Student: The target is a PadR family transcriptional regulator from Candidatus Bathyarchaeota archaeon: MSGEERLVKATIRGLSRAIILWLLLGEGMSGYKLTKEMRRITGQPYTPGVIYPLLYELEEKRLIIGEWMQKGRRKLKHYSITDEGRKVLNNIRGALEKPIKDLLMDLIE

The starting binder is a nanobody: QVQLVESGGGLVQAGGSLRLSCAASGSISNILYMGWYRQAPGKQREVVATSFRVGITLYADSVKGRFTISRDNDKNTVDLQMNNLKPEDTADYYCRAFNYDGSGNPLDYWGQGTQVTVSS

Predicted complex (target, then binder):
């Protein structure tokens, strides 16, 4: 992996916590499903080794709740966003709206 | 202030199709996401499909490939095309919309539901 590829990946991954909270607005899901959806949506090679540390951080800060649920014969940890998580996501929206949004729109368009 | 009105439910034979529609009243633009949820008797409410304002969609594994969510941001409507229906899809189907108010508080809206019954 080239240094340029590593820089691009790191730049996109800086948004990972926000995207996780954003997806959990719509539904609670397991870390496995989150990893899969993050890959699909961002086009980046997210792994459990990248996603689970972020989930632990968000859970420690009470922005999400992990609950063990029975699925067939197995238990899986299902993550849901909390009220505090929804408020923090709104604060992230506010921080990105200006000037970061305008700067990125200039770059991309 | 936002009211969600579902329509399109009914009785259908297994293998059949239905299209659910949900409209949000009140001219609320920029609803962050809209989605469909369902609850069968004796079960917890579960997500079926969601559609975010930017066109990202999520589906429950049990409906993937059979159901299609579509959203019109200008009209604040969300539809669920349900194909190849199975008796296991029998449930009350609820429309949901989410946004933040002007102070950043989360606002969650639910419709009253529409019944879908799939006979074998």
């Amino acid at each position: 992996m080239s240094g340029e590829e590593r820089l691009v990946k790191a730049t996109i991954r800086g948004l990972s916590r926000a995207i996780i909270l954003w997806l959990l607005l719509g539904e609670g899901m397991s870390g496995y499903k989150l990893t899969k959806e993050m890959r699909r949506i961002t086009g980046q090679p997210y792994t459990p080794g990248v996603i689970y540390p972020l989930l632990y951080e968000l859970e420690e800060k009470r922005l999400i709740i992990g609950e063990w649920m029975q699925k067939g014969r197995r238990k899986l940890k299902h993550y849901s966003i909390t009220d505090e998580g929804r408020k923090v996501l709104n604060n992230i929206r506010g921080a990105l709206e200006k000037p970061i949004k305008d700067l990125l729109m200039d770059l991309i368009e | 202030q936002v009211q969600l009105v579902e329509s399109g439910g009914g009785l259908v034979q297994a293998g059949g199709s239905l299209r659910l529609s949900c409209a949000a009243s009140g001219s609320i633009s920029n609803i962050l996401y809209m989605g469909w949820y369902r609850q069968a008797p004796g079960k917890q409410r579960e997500v079926v499909a969601t559609s975010f304002r930017v066109g990202i969609t999520l589906y429950a594994d049990s409906v993937k490939g059979r159901f299609t969510i579509s959203r019109d941001n200008d009209k604040n409507t969300v539809d669920l095309q349900m194909n190849n229906l199975k008796p296991e899809d029998t449930a009350d189907y609820y429309c949901r919309a989410f946004n933040y108010d002007g102070s950043g508080n989360p606002l969650d809206y639910w419709g009253q539901g529409t019944q879908v019954t799939v006979s074998s």

How does it sit, numbering each chain sequentially?

Tutor: All structures and binding outcomes here are predicted rather than measured. The binder's CDR2 lies against target Trp22, Leu23 and Glu27, and its backbone hydrogen-bonds to target Lys33 and Arg40. CDR1 meets a helix end at target Leu25 and Gly26, while CDR3 covers the helix carrying target Arg86, Asn90 and Arg93.

Student: The first round is Y33A. Binder Tyr33 rests on target Leu25 and Gly26 and hydrogen-bonds to the Leu25 backbone. What happens?

Tutor: The variant is predicted to bind better and becomes the current lead. Ala33 makes no lasting contact, but binder Thr50 now hydrogen-bonds to the backbone of target Gly26, binder Phe52 reaches that glycine, and binder Asp108 forms a salt bridge with target Arg86. Removing the ring may let its neighbours settle closer.

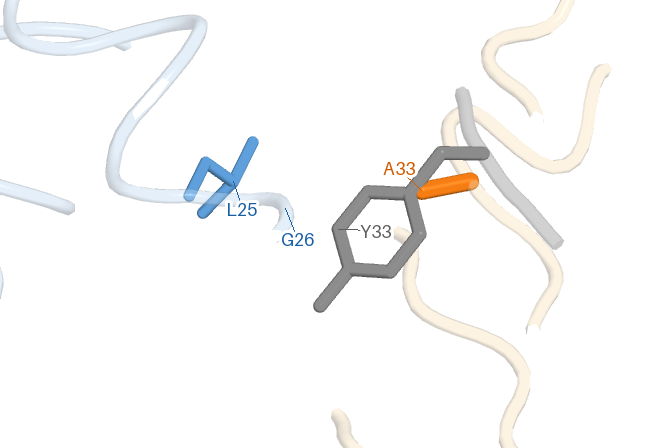
Y33A beside target Leu25 and Gly26, with the old side chain gray, the new one orange and target residues blue. Here and below, any dashes link polar atoms that lie close in one sampled model; the text goes by what most predictions agree on, which may be fewer bonds.

Student: Next come F52V, Y100Q and G104N. Binder Phe52 touches target Trp22, Leu23 and Gly26. Binder Tyr100 lies along target Arg86, Asn90 and Arg93, hydrogen-bonding to the Arg86 backbone, and binder Gly104 grazes Asn90.

Tutor: Predicted affinity decreases sharply, and no reliable binding arrangement emerges. Losing two broad aromatic surfaces is a plausible cause, though the mutations cannot be separated.

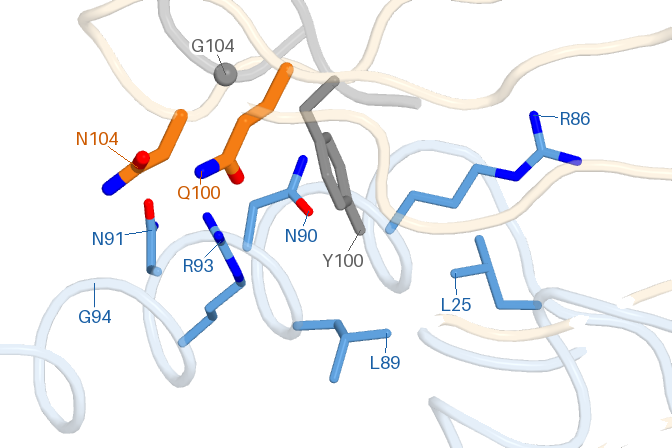
Y100Q and G104N near target Arg86, Asn90 and Arg93.

Student: What about F98Y alone, where the phenylalanine leans on target Leu25?

Tutor: It is predicted to bind worse. The tyrosine keeps Leu25 and adds packing and a hydrogen bond with target Arg86, so the contacts don't explain the decline.

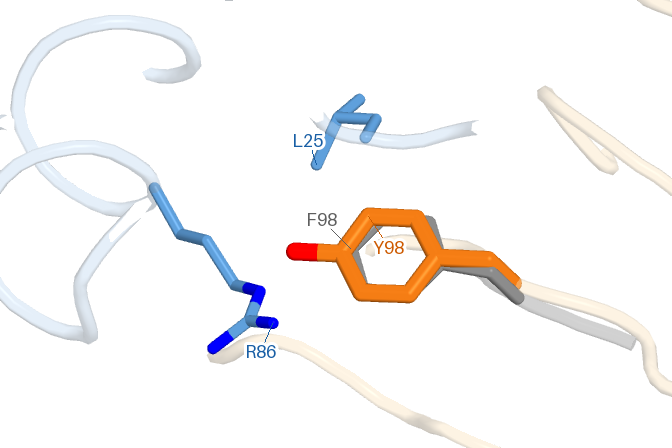
F98Y beside target Leu25 and Arg86.

Student: And F52N, Y59L and F98W? Binder Phe52 and Phe98 cover the patch around target Trp22 and Leu25, while binder Tyr59 bonds through its backbone to target Lys33.

Tutor: This is expected to be a much weaker binder, with no dependable placement. Asparagine may be too polar for that patch, or tryptophan too bulky.

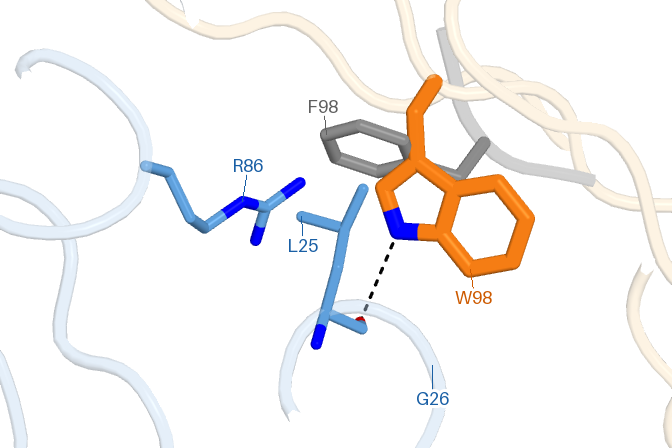
F98W near target Leu25, Gly26 and Arg86.

Student: How does L58I fare? That leucine lies against target Glu27 and Glu37.

Tutor: It is predicted to impair binding. Isoleucine keeps Glu27 but loses Glu37, perhaps because branching nearer the backbone changes its reach.

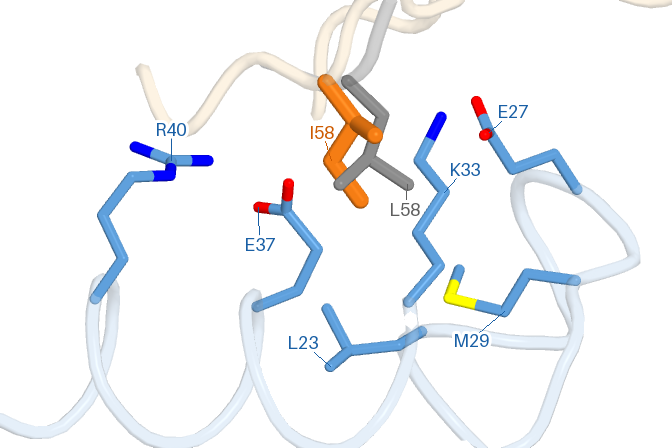
L58I among target Leu23, Glu27, Met29 and Glu37.

Student: Then Y100F, at the tyrosine that lines the target helix and bonds to its Arg86 backbone?

Tutor: Predicted affinity decreases greatly, and the complex becomes uncertain. Only the hydroxyl is removed, which suggests that its hydrogen bond helps anchor CDR3.

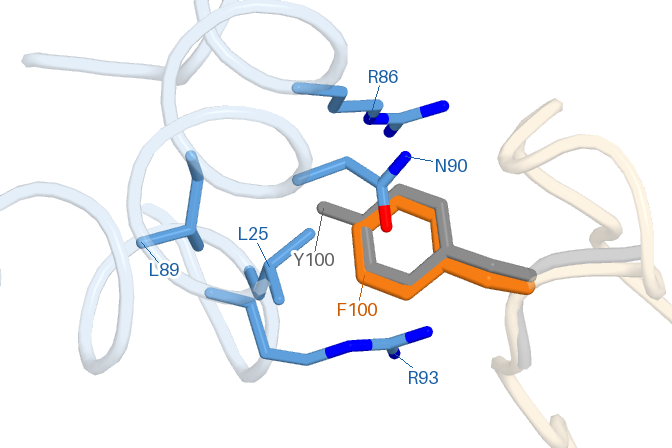
Y100F beside target Arg86, Asn90 and Arg93.

Student: F52P, F98L and Y100T change the rings resting on target Trp22, Leu25 and Arg86, respectively. What follows?

Tutor: The variant is predicted to bind far worse and has no trustworthy pose. Smaller side chains probably leave those surfaces uncovered, and proline may also distort CDR2.

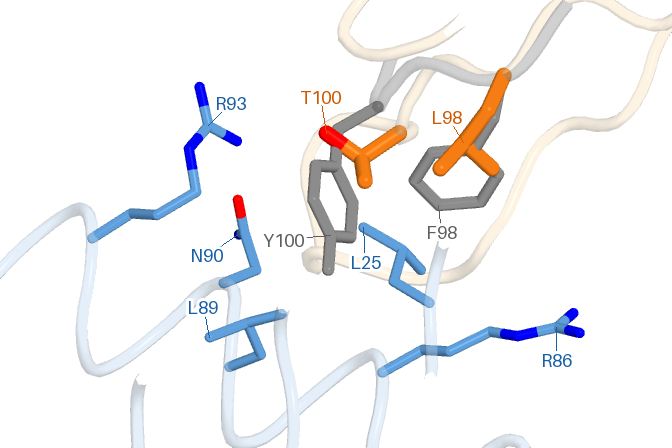
Y100T and F98L laid onto the earlier design's pose, near target Leu25, Arg86 and Asn90.

Student: Now Y59F and D108E. Binder Tyr59 has its backbone bond to target Lys33, and binder Asp108 its salt bridge to target Arg86.

Tutor: Predicted affinity is about the same, so the current lead stays. Phe59 keeps the backbone bond, which needs no hydroxyl. Glu108 loses the bridge, but binder Arg96 also stops sitting near the like-charged target Arg86, so the effects may offset each other.

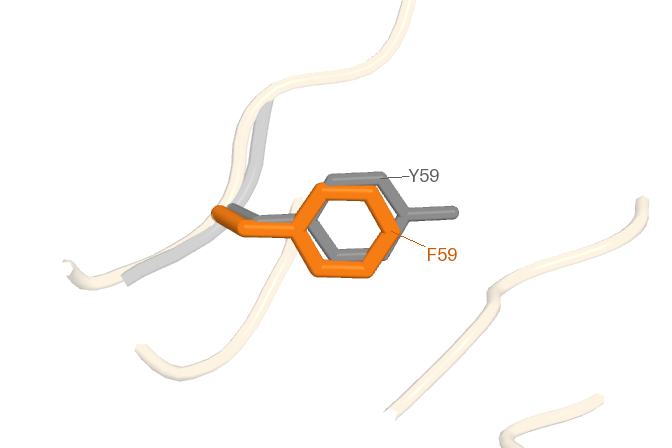
Y59F, with no target residue close enough to be drawn.

Student: What of V54L and Y59V? Binder Val54 touches target Trp22, and binder Tyr59 again bonds to target Lys33.

Tutor: Predicted affinity increases greatly, making this the current lead. Val59 retains the backbone bond, Leu54 has no persistent contact, and binder Ile56 leaves Trp22. However, binder Leu58 gains target Gly26 and Met29, and binder Asp61 meets Lys33. CDR2 seems to reseat, though neither mutation can take sole credit.

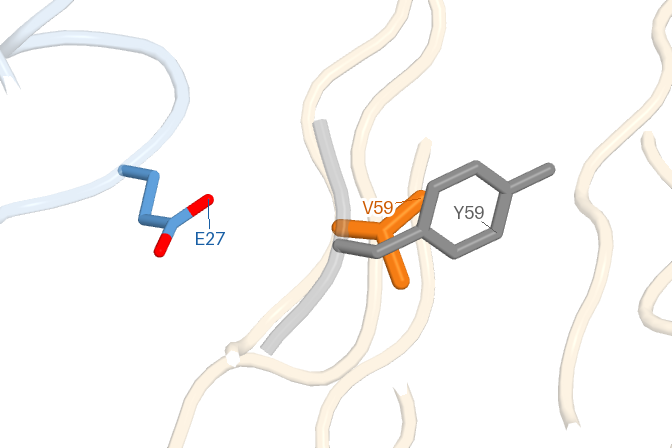
Y59V near target Glu27.

Student: F98Y returns on this background, where the phenylalanine touches target Trp22 and Leu25.

Tutor: It is expected to be a much weaker binder. The tyrosine holds only Leu25. Binder Ile56 regains Trp22, but binder Phe52 loses target Gly26, and binder Arg96 loses a hydrogen bond to the Leu25 backbone. Accommodating the hydroxyl may displace these neighbours.

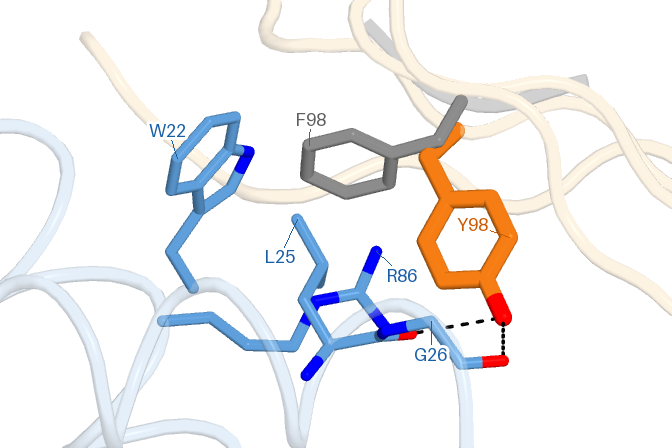
F98Y among target Trp22, Leu25, Gly26 and Arg86.

Student: The next round combines L58I, R96W and F98Y. Binder Leu58 touches target Leu23, Gly26, Glu27, Met29 and Glu37. Binder Arg96 bonds to target Leu25 and sits near target Arg86, while binder Phe98 touches target Trp22 and Leu25.

Tutor: Together they are predicted to improve binding, and all three enter the current lead. Ile58 keeps Leu23, Glu27 and Met29. Trp96 rests on Leu25, and Tyr98 spans Trp22, Leu25 and Arg86, hydrogen-bonding to that arginine. Binder Lys64 loses a salt bridge to Glu37, and binder Tyr100 loses target Arg93. Since L58I and F98Y each fare poorly alone, tryptophan plausibly makes the difference by replacing charge repulsion with nonpolar packing, but it is not tested by itself.

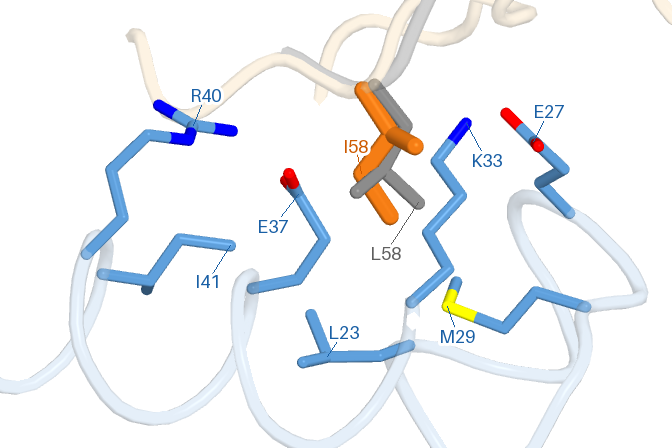
L58I beside target Leu23, Glu27, Met29 and Glu37.

Student: How about L32Y and L107A? Binder Leu32 contacts target Trp22 and Arg93, and binder Leu107 brushes target Arg86.

Tutor: The pair is predicted to bind far worse. Tyr32 hydrogen-bonds to Arg93 but leaves Trp22, and Ala107 has no stable contact. Binder Gly104 gains a backbone bond to target Asn90, yet binder Trp96, Tyr98 and Pro106 lose target Leu25, Trp22 and Lys87, respectively. The new bonds apparently cannot repay the lost packing.

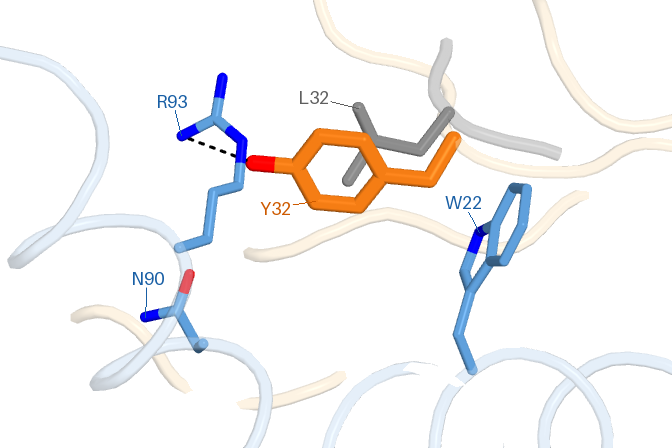
L32Y near target Trp22, Asn90 and Arg93.

Student: Next are A33Y, T57R and Y100S. Binder Ala33 skims target Trp22, binder Thr57 bonds through its backbone to target Arg40, and binder Tyr100 holds target Arg86 and Asn90.

Tutor: Predicted affinity decreases steeply, leaving no convincing complex. Serine probably cannot reach where the tyrosine does, and restored bulk at binder position 33 may add to the cost.

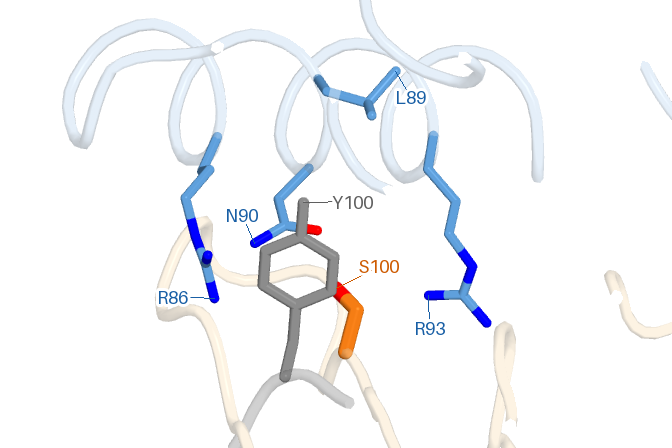
Y100S near target Arg86, Leu89, Asn90 and Arg93.

Student: And L32Y, Y98Q and Y100Q? The leucine touches target Trp22 and Arg93, and both tyrosines pack against and bond to target Arg86.

Tutor: They are predicted to impair binding severely, and the binder cannot be placed reliably. Glutamine can form hydrogen bonds, but likely cannot replace a rigid, flat ring.

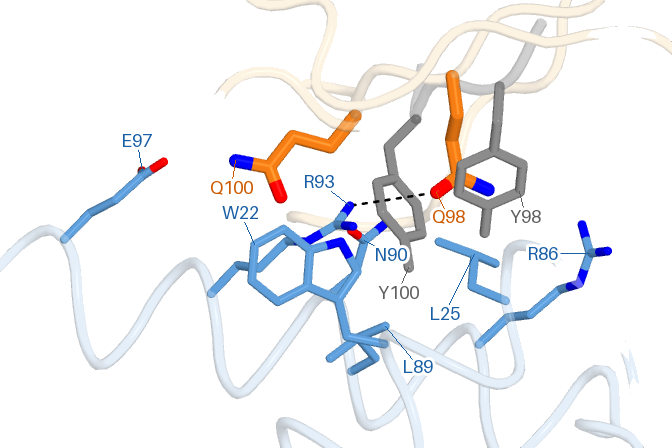
Y100Q and Y98Q near target Trp22, Leu25, Arg86 and Asn90.

Student: What about T57I with Y100F? The threonine's backbone bonds to target Arg40, and the tyrosine's hydroxyl to the backbone of target Arg86.

Tutor: A far weaker binder is expected. Ile57 keeps its bond, while Phe100 touches target Asn90 and Arg93 but loses Arg86. Binder Ile56 and Gly104 gain target Trp22 and Asn90, respectively, but binder Leu32 loses Trp22 and Arg93, and binder Trp96 loses target Leu25. This again points to the hydroxyl as an anchor.

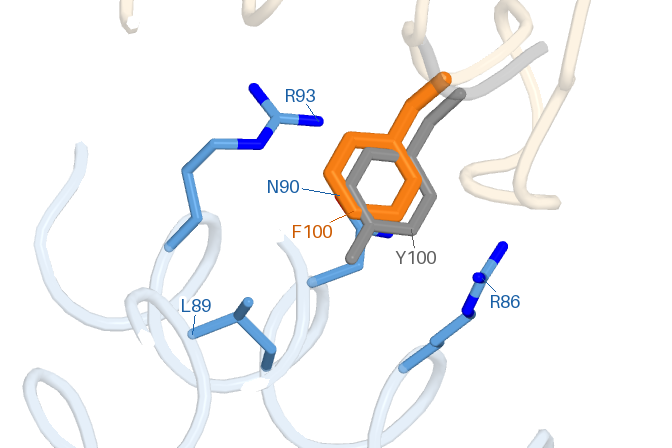
Y100F beside target Arg86, Leu89, Asn90 and Arg93.

Student: Then come T50Q and D108R. Binder Thr50 bonds to the backbone of target Gly26, and binder Asp108 pairs with target Arg86.

Tutor: This variant is predicted to bind much worse, with no settled orientation. Arginine would put a positive charge beside Arg86, and glutamine may be too long for the close fit at Gly26.

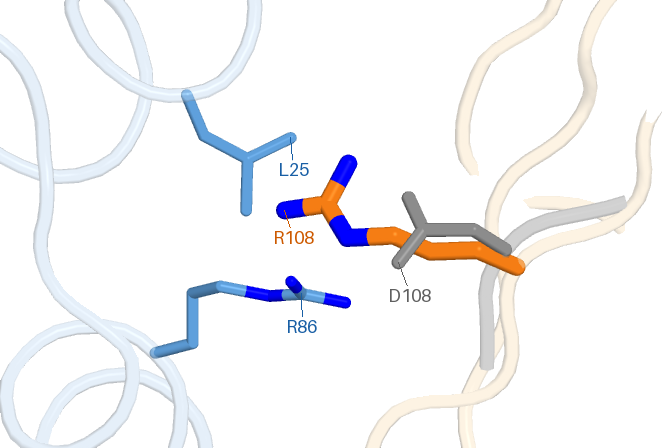
D108R laid onto the earlier design's pose, near target Leu25 and Arg86.

Student: What do L32G, F52Y and G104P do? Binder Leu32 touches target Trp22 and Arg93, binder Phe52 covers target Trp22 and Leu23, and binder Gly104 just reaches target Asn90.

Tutor: Predicted affinity decreases markedly, and the new contacts are too uncertain to read. Lost leucine packing, a hydroxyl on a nonpolar patch or a stiffened CDR3 could each contribute.

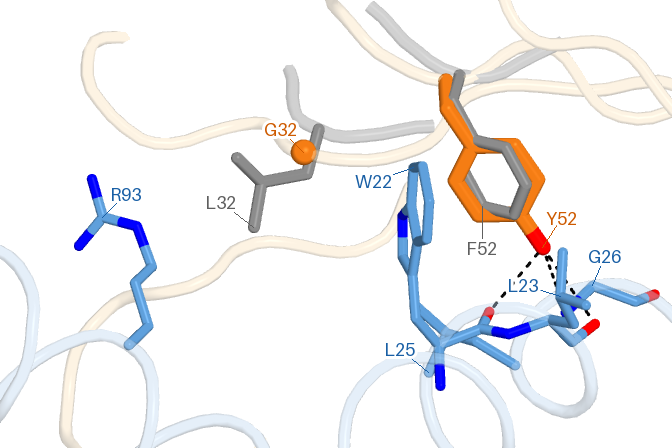
F52Y and L32G near target Trp22, Leu23 and Arg93.

Student: And F52M, Y98Q and D108T? The phenylalanine covers target Trp22 and Leu23, the tyrosine spans target Trp22, Leu25 and Arg86, and the aspartate pairs with that arginine.

Tutor: They are predicted to impair binding greatly, with no credible pose. Removing two rings and a negative charge probably weakens both packing and attraction to Arg86.

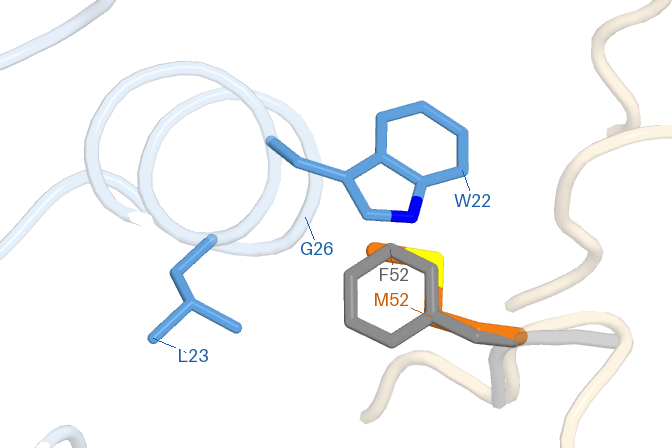
F52M laid onto the earlier design's pose, near target Trp22, Leu23 and Gly26.

Student: How do L32I, T50N and F52D fare? The leucine and phenylalanine share target Trp22, and the threonine bonds to target Gly26.

Tutor: The result is expected to be a much weaker binder, whose position is unresolved. Burying aspartate against nonpolar side chains is a likely cost, though it is not isolated here.

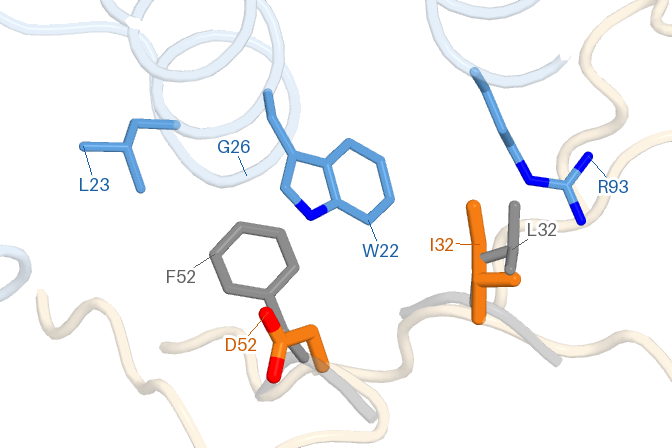
F52D and L32I laid onto the earlier design's pose, near target Trp22, Leu23, Gly26 and Arg93.

Student: Which design comes out best overall?

Tutor: The one carrying Y33A, V54L, L58I, Y59V, R96W and F98Y. It is predicted to bind far better than the start, with a confidently modelled interface: QVQLVESGGGLVQAGGSLRLSCAASGSISNILAMGWYRQAPGKQREVVATSFRLGITIVADSVKGRFTISRDNDKNTVDLQMNNLKPEDTADYYCWAYNYDGSGNPLDYWGQGTQVTVSS

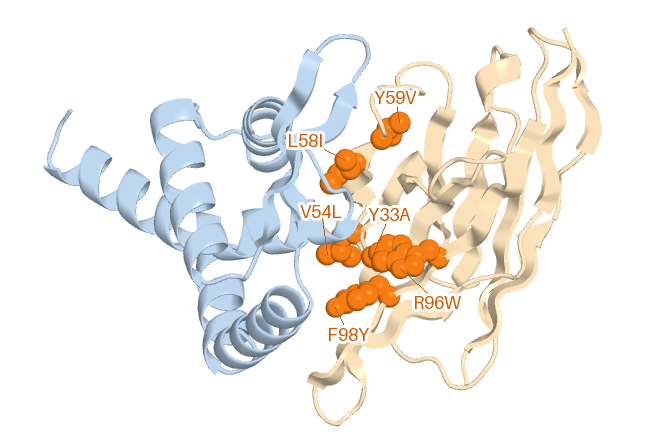
The whole final complex, with the target pale blue, the binder pale orange and side chains that differ from the start as orange spheres.

Student: So what does this target want from a binder?

Tutor: The predictions favor nonpolar and aromatic cover for target Trp22, Leu23 and Leu25, supplied by binder Leu32, Phe52, Ile58, Trp96 and Tyr98. Around target Arg86, they favor hydrogen bonds from binder Tyr98 and Tyr100 and a negative partner in binder Asp108. The Tyr100 hydroxyl has the clearest support, since most other positions change only in combination.

They also favor a small residue at binder position 33, with compact Thr50 against target Gly26. Binder positions 57 and 59 bond through the backbone, so those bonds can survive side-chain changes, and binder Asp61 pairs with target Lys33.

They disfavor stripping the rings from binder positions 52, 98 and 100, trading packing for extra hydrogen bonds and, probably, placing positive charge near target Arg86. Binder Ile58 and Tyr98 are favored only together with Trp96, so those three are best treated as a set.